User: What is the starting design, and how does it sit on its target?
Target, a phage gp6-like head-tail connector protein: MWPTLSDCKAQCNIDDDNSFDDGVLVTYLFAAKNHIAVTLNRKIVDKTSDIINENDLALDTGAGDSLRLALLLIVGHWYLNRESTSTLTVKEVPMSFNALLQPYRVY
Starting nanobody: QVQLVESGGGLVQAGDSLRLSCAASGRTSDIAIVAWFRQAPGKEREFVAAIKWYNGNTYYADSVRGRFTISKDNAKNTVNLRMNSLKSEDTAIYYCAASGDVFLDWDGDPSEYDYWGQGTQVTVSS

Predicted starting complex, target first:
């Protein structure tokens, strides 16, 4: 399973009962999932039993820990930078994000 | 942990209306979707309706579309199922279920839900 909203709050040092940014965090969760799938050039499914195509990647495998961590890193990165720029758009992802995904990428 | 408690079941006549409630407590930030399932005697559990916690999007099984309405009361952390125009085939144990998976499709497999209530009996007599 992908990280929950509670996991994202822990990543961002947001108290679990603070719902002020819930909408933003959910938006980041969807964007992060899509970004990871595009980066890997693979469809990501929850379980090995859900694999349809040879290149599909299941989260219940050893790769799942790396992908979950990559998602939390990018959500945290976007959250930290959401209001810190006055005139610039923050588009760069952390180097650790790419390192976590590189072994699972299909070219 | 999340705890779910259903209420509002009972015996009604065909054509009547009934409201089920699902009260969520505990770590409610672990809830991304709430669904109602039902199980008639001798049948497998089947999906009835779901609501996405954070945006309010809803989905209904074809057998209940237009008759049942799922809604969320944010002030009380409750999800309600209003059941109108009840039929004898609606007779079942109704279960409230929840998942923290933000990405879960709303007509998902019961195995996709981590938290379950005890169930409430709905009986529709002719």
């Amino acid at each position: 399973m992908w990280p929950t909203l509670s996991d994202c709050k822990a990543q961002c040092n947001i108290d679990d009962d603070n719902s002020f940014d819930d909408g933003v965090l959910v938006t980041y969760l969807f964007a992060a999932k899509n970004h990871i799938a595009v980066t890997l050039n693979r469809k990501i499914v929850d379980k090995t039993s859900d694999i349809i195509n040879e290149n599909d990647l299941a989260l219940d495998t050893g790769a799942g820990d790396s992908l979950r961590l990559a998602l939390l890193l990018i959500v945290g990165h976007w959250y930290l930078n959401r209001e810190s720029t006055s005139t610039l758009t923050v588009k760069e992802v952390p180097m650790s994000f790419n390192a976590l995904l590189q072994p699972y990428r299909v070219y | 942990q999340v705890q779910l408690v259903e209420s509002g079941g009972g015996l009604v006549q065909a054509g009547d209306s009934l409201r089920l409630s699902c009260a969520a407590s505990g770590r409610t930030s672990d809830i991304a979707i709430v669904a109602w399932f039902r199980q008639a005697p001798g049948k497998e559990r089947e999906f009835v309706a779901a609501i996405k916690w954070y945006n309010g999007n809803t989905y209904y099984a074809d057998s209940v579309r237009g008759r049942f309405t799922i809604s969320k009361d944010n002030a009380k952390n409750t999800v309600n199922l209003r059941m109108n125009s009840l039929k004898s085939e609606d007779t079942a144990i109704y279960y409230c279920a929840a998942s923290g998976d933000v990405f879960l499709d709303w007509d998902g497999d019961p195995s996709e839900y981590d938290y379950w209530g005890q169930g409430t009996q709905v009986t529709v007599s002719s």

Advisor: Numbered sequentially along each chain, the nanobody uses all three CDR loops. In CDR1, Ser29 hydrogen-bonds to target Ser6 and Asp16, and Asp30 to target Ser6. In CDR2, Tyr54 rests on target Leu5, Asp22 and Val26. In CDR3, Val102 and Phe103 cover target Leu29 and Phe30, with Phe103 also reaching target Trp2 and Lys33. Binder Asp101 and Glu112 lie near the like-charged target Asp46. These structures and all the binding effects are plausible, but they are computed rather than measured.

User: What do Ser29Gln and Gly100Asn do?

Advisor: Computed binding stays about level. Binder Gln29 keeps the hydrogen bond to target Asp16 but loses Ser6, while binder Asn100 packs against target Thr4, which glycine only grazed. Binder Tyr54 leaves target Leu5 and Asp22. Gains and losses may cancel, and the starting design stays.

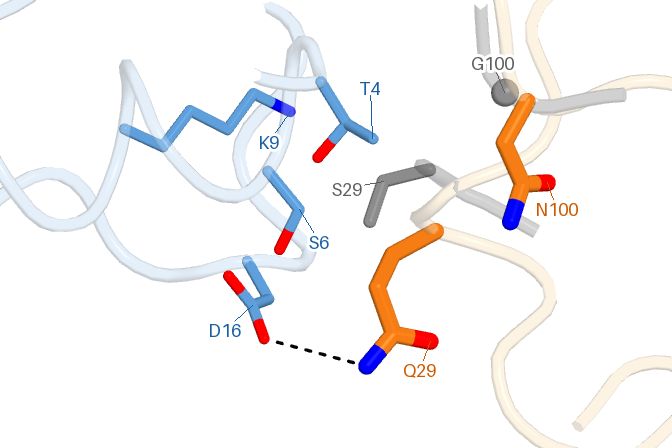
Ser29Gln and Gly100Asn near target Thr4, Ser6, Lys9 and Asp16, with old side chains gray, new ones orange and target residues blue. These views use one predicted model apiece and draw its polar contacts as dashes; the text goes by what most predictions agree on, which may be fewer bonds.

User: And Asp101Asn with Val102Phe?

Advisor: Computed binding goes up, making this the best design so far. Binder Asn101 hydrogen-bonds to target Asp46, replacing a like-charge pairing. Binder Phe102 keeps valine's contacts and adds target Thr4 and Leu5. Binder Ser29 also rearranges, packing on target Leu5, pairing backbones with Ser6 and bonding to Lys9. Charge relief and fuller packing could both contribute.

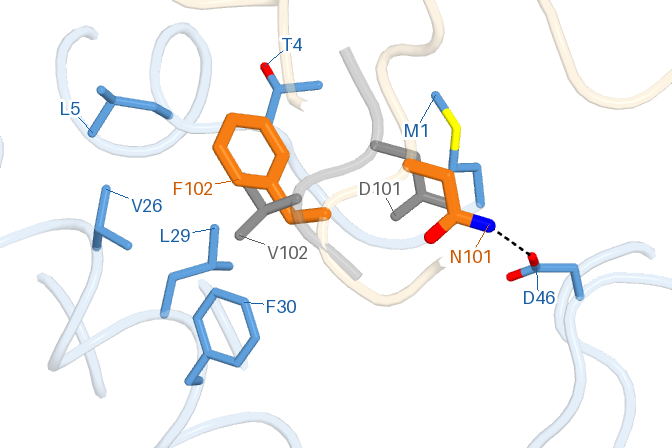
Asp101Asn and Val102Phe with target Thr4, Leu5, Leu29, Phe30 and Asp46.

User: What about Asn101Asp and Phe103Arg?

Advisor: Computed binding drops sharply, and no reliable pose emerges. The candidate restores an acid near target Asp46 and puts a charge where a ring covered target Trp2, Leu29 and Phe30. The starting design accommodates Asp101, so I suspect the arginine more, though neither mutation is isolated.

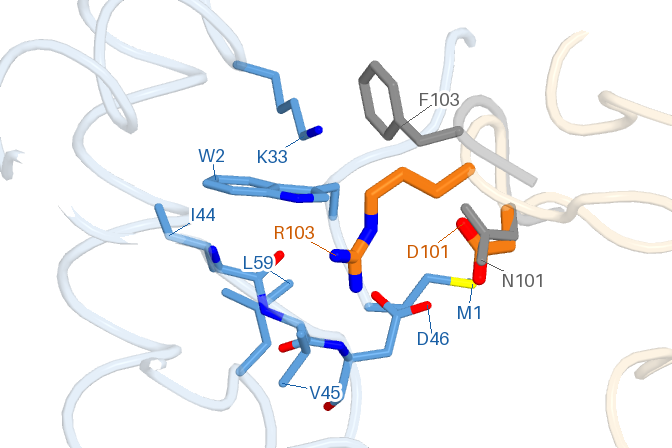
Asn101Asp and Phe103Arg overlaid on the earlier pose, near target Trp2, Lys33 and Asp46.

User: How does Ser29Arg fare?

Advisor: It sends computed binding far down, leaving the pose uncertain. Binder Ser29 nestles among target Leu5, Ser6 and Lys9 and bonds to the Asp16 backbone. Arginine is probably too bulky for that arrangement. Glutamine is tolerated in the earlier candidate, but that comes before these close contacts form.

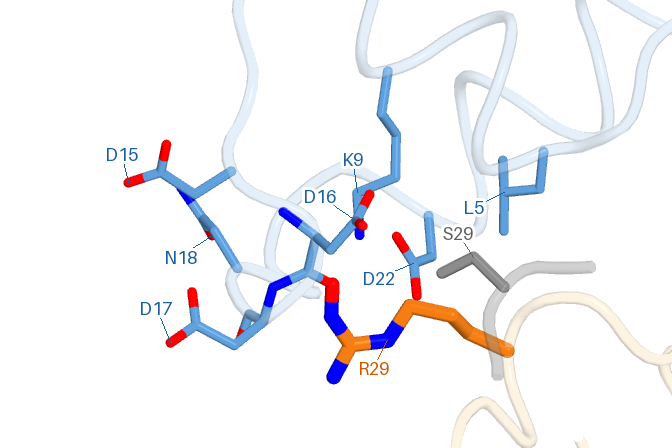
Ser29Arg near target Leu5, Lys9, Asp16 and Asp22.

User: What happens with Ile33Ala and Tyr54Val?

Advisor: Computed binding rises, and both mutations carry forward. Binder position 33 has no steady target contact either way. Binder Val54 keeps target Val26 and trades Leu5 for Asp22, while binder Asn101 loses its bond to target Asp46. Smaller side chains may let the loops settle, but the contacts don't clearly explain the gain.

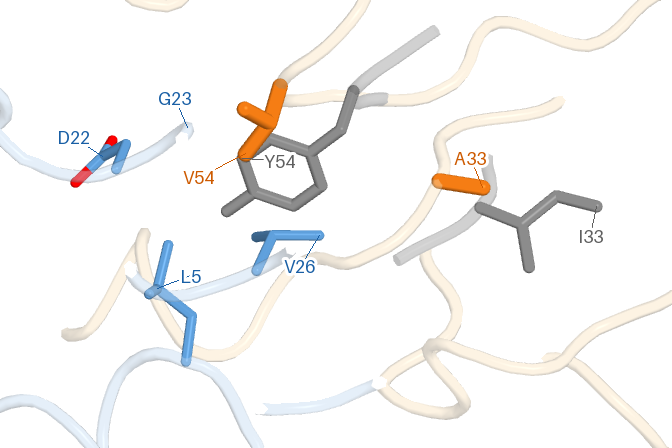
Ile33Ala and Tyr54Val, with target Leu5, Asp22, Gly23 and Val26.

User: And Arg27Asn with Thr28Glu?

Advisor: Computed binding goes down a long way. Binder Asn27 bonds to target Ser6 and Asp16, but arginine's salt bridge with target Asp7 is gone. Binder Glu28 makes no steady contact, and the backbones at binder positions 28 and 29 release target Asp16. Removing a positive charge and adding a negative one probably suits this acidic patch poorly.

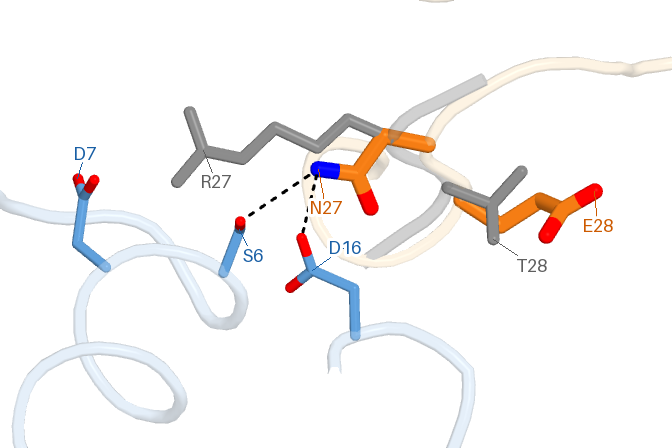
Arg27Asn and Thr28Glu beside target Ser6, Asp7 and Asp16.

User: What does Ser29Asn do?

Advisor: Computed binding falls steeply, without a dependable pose. Asparagine can hydrogen-bond too, but even its modest extra bulk may disturb binder Ser29's network with target Ser6, Lys9 and Asp16.

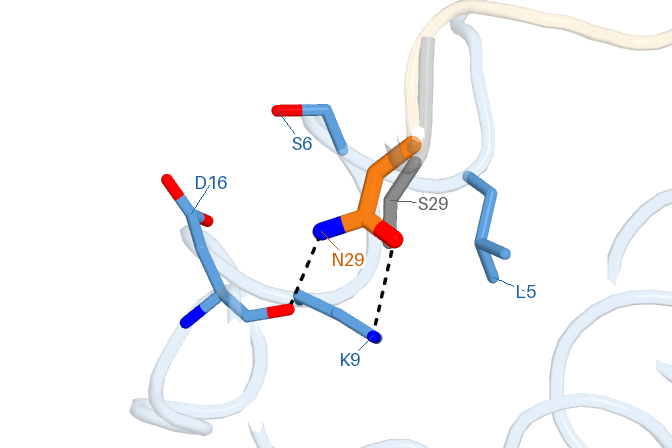
Ser29Asn among target Leu5, Ser6, Lys9 and Asp16.

User: How about Ser29Tyr and Val54Gln?

Advisor: The pair takes computed binding far down, and the binder cannot be placed confidently. Tyrosine brings a large ring into serine's snug site, while glutamine puts a polar group where valine met target Val26. Either could be responsible.

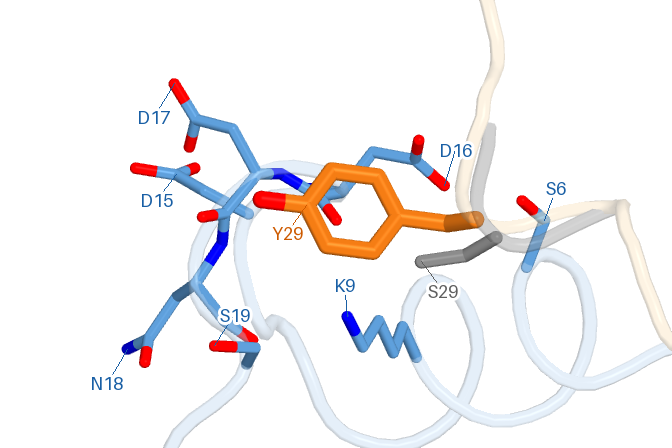
Ser29Tyr overlaid on the earlier pose, near target Ser6, Lys9 and Asp16.

User: And Ser29Leu with Val54Tyr?

Advisor: Computed binding is much lower, with no trustworthy pose. Leucine lacks the hydroxyl that serine offers to target Lys9 and Asp16. Binder Tyr54 is compatible with earlier designs, which points toward the leucine without proving it.

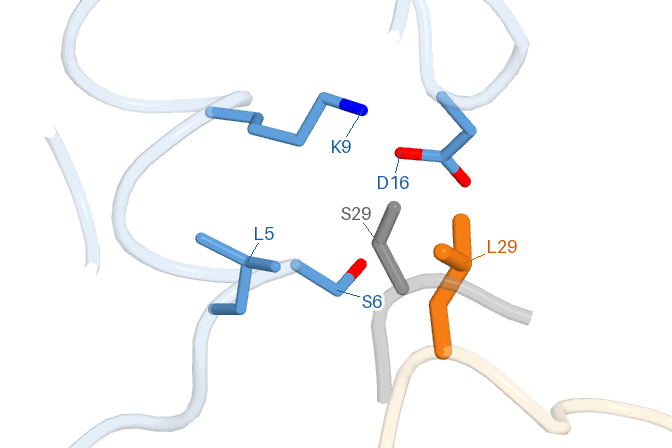
Ser29Leu beside target Leu5, Ser6, Lys9 and Asp16.

User: What about Ser29Tyr alone?

Advisor: Computed binding again goes down heavily, and the pose is unresolved. This mutation therefore suffices without Val54Gln. Tyrosine has a hydroxyl, but probably holds it too far from the backbone to replace serine's.

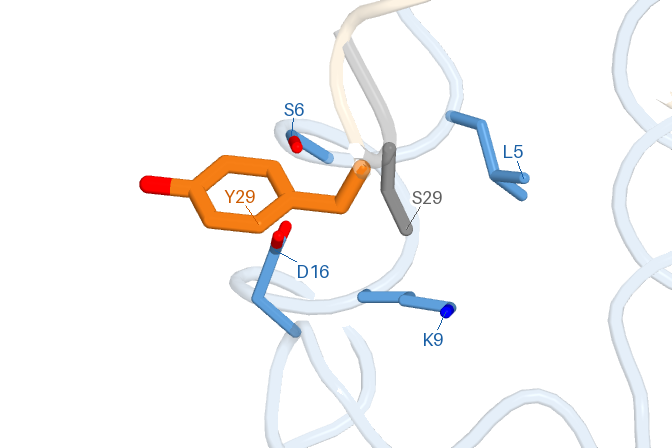
Ser29Tyr superimposed on the earlier pose, with target Leu5, Ser6, Lys9 and Asp16.

User: What if Arg27His accompanies Ser29Tyr?

Advisor: There is a large fall in computed binding, and no convincing pose. Histidine, shorter and mostly neutral, is unlikely to keep the salt bridge to target Asp7. Since tyrosine alone does comparable damage, histidine's share is unknown.

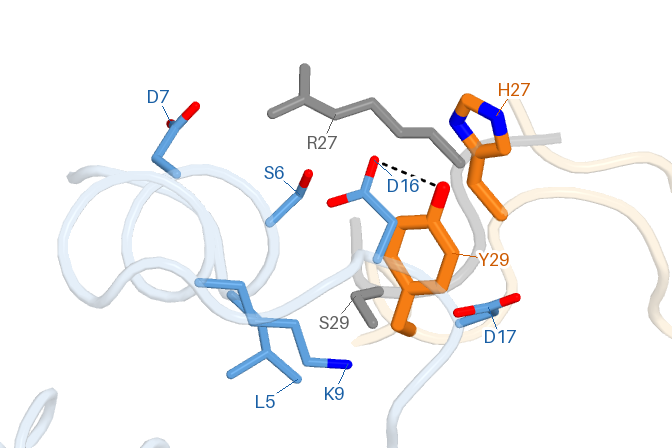
Arg27His and Ser29Tyr near target Ser6, Asp7, Lys9 and Asp16.

User: What does Gly100Lys do?

Advisor: Computed binding goes up, and this candidate becomes the best design so far. Glycine only brushed target Thr4, whereas lysine packs against both Thr4 and Met1. Binder Arg27 and Asp30 also gain packing on target Ser6 and Thr4, respectively. The lysine forms no salt bridge, so its long carbon chain may be what helps.

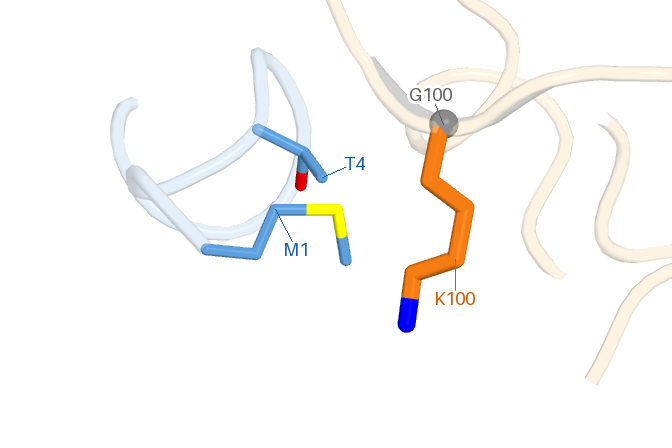
Gly100Lys next to target Met1 and Thr4.

User: And Arg27Leu with Asn101Ile?

Advisor: Together they bring computed binding sharply down, with no reliable placement. Leucine cannot reproduce binder Arg27's hydrogen bond to target Ser6 or salt bridge to Asp7. Binder Asn101 only skims target Met1 and Asp46, so the lost arginine seems the likelier cause.

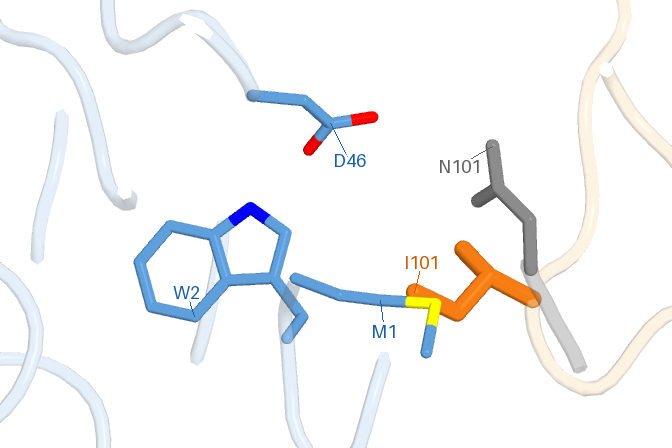
Asn101Ile overlaid on the earlier pose, near target Met1, Trp2 and Asp46.

User: How does Phe102Asn turn out?

Advisor: Computed binding declines steeply. The binder's ring now spans target Thr4, Leu5, Val26 and Leu29, and asparagine keeps only Leu29. Binder Arg27 also switches from target Asp7 to Asp16, and binder Thr28 loses its backbone bond, suggesting that the ring helps position the whole nanobody.

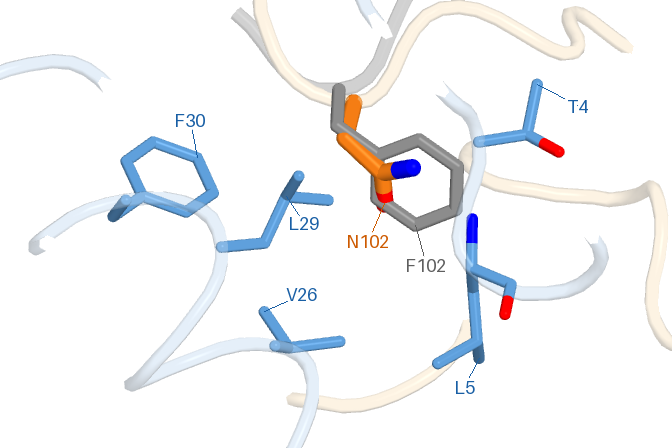
Phe102Asn with target Thr4, Leu5, Val26, Leu29 and Phe30.

User: What about Asp30Glu and Phe103Tyr?

Advisor: Computed binding ends up far lower, and the pose is in doubt. Lengthening binder Asp30 may break its hydrogen bond to target Thr4 or worsen repulsion from Asp7. Tyrosine adds a hydroxyl to the largely hydrophobic patch around target Trp2 and Phe30. Both changes are conservative, and their effects cannot be separated.

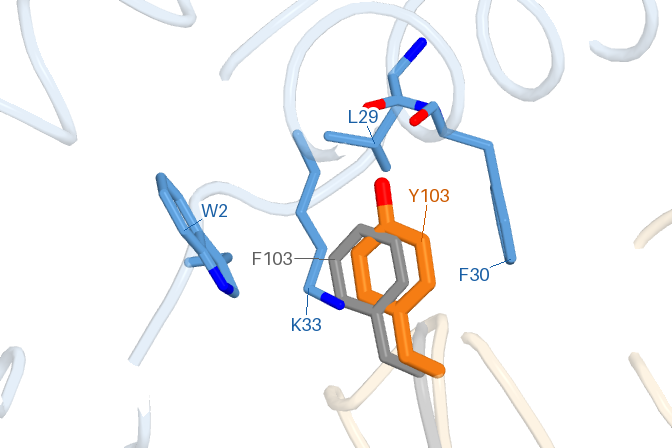
Phe103Tyr laid over the earlier pose, among target Trp2, Leu29, Phe30 and Lys33.

User: And Phe102Leu?

Advisor: Computed binding goes far down. Like asparagine, leucine retains only target Leu29, and binder Arg27 again leaves target Asp7 for Asp16. Hydrophobicity alone seems insufficient here, and the ring's reach probably matters.

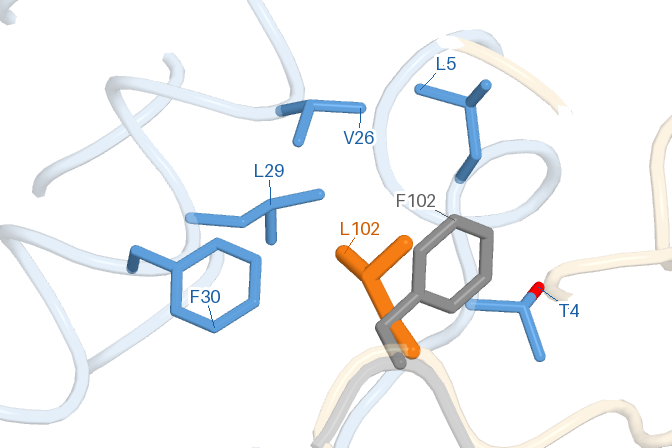
Phe102Leu with target Thr4, Leu5, Val26, Leu29 and Phe30.

User: What does Phe102Glu do?

Advisor: It cuts computed binding severely and yields no credible pose. Glutamate gives up the ring and would press a charge against target Leu5, Val26 and Leu29, which cannot compensate for it.

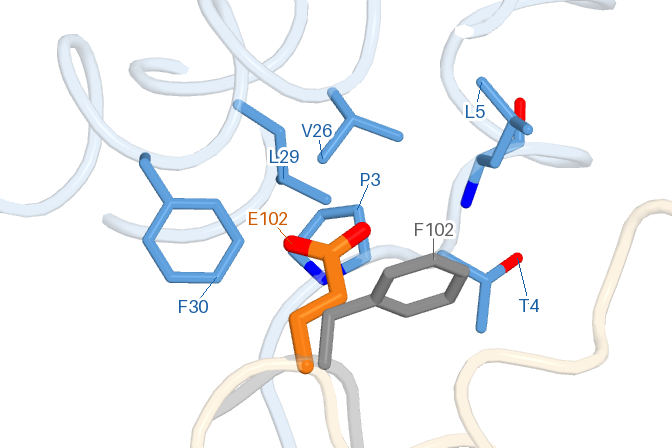
Phe102Glu overlaid on the earlier pose, near target Thr4, Leu5, Val26 and Leu29.

User: Which design is best overall?

Advisor: The one carrying Ile33Ala, Tyr54Val, Gly100Lys, Asp101Asn and Val102Phe. Its computed binding is far above the start's, and its interface is confidently predicted.
Final nanobody: QVQLVESGGGLVQAGDSLRLSCAASGRTSDIAAVAWFRQAPGKEREFVAAIKWVNGNTYYADSVRGRFTISKDNAKNTVNLRMNSLKSEDTAIYYCAASKNFFLDWDGDPSEYDYWGQGTQVTVSS

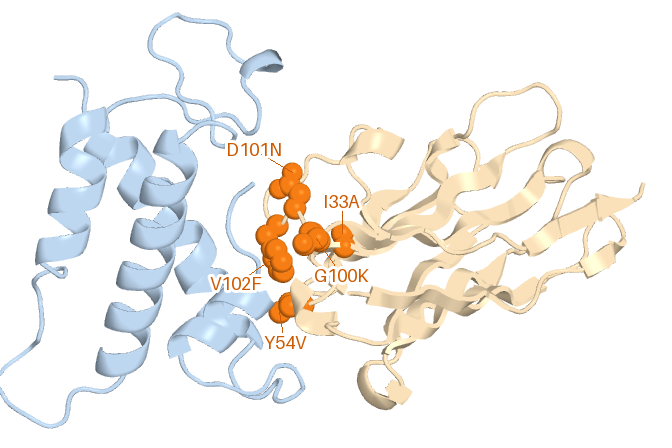
The final complex, with the target pale blue, the binder pale orange and side chains that differ from the start as orange spheres.

User: What does this target want from a binder?

Advisor: The predictions favor phenylalanines at binder positions 102 and 103, covering target Trp2, Leu5, Val26, Leu29 and Phe30. Beside them, they favor a long side chain, lysine, at binder position 100 against target Met1 and Thr4.

In CDR1, they favor a small serine at 29, bonded to target Ser6, Lys9 and Asp16. Binder Arg27 pairing with target Asp7 and binder Asp30 bonding to target Thr4 also look worth keeping. Binder Ala33, Val54 and Asn101 have weaker support because each arrives with another mutation.

The predictions argue against enlarging binder Ser29 once it is tightly seated, replacing Phe102 with smaller or charged side chains, and, less certainly, making CDR1 more acidic or position 103 more polar.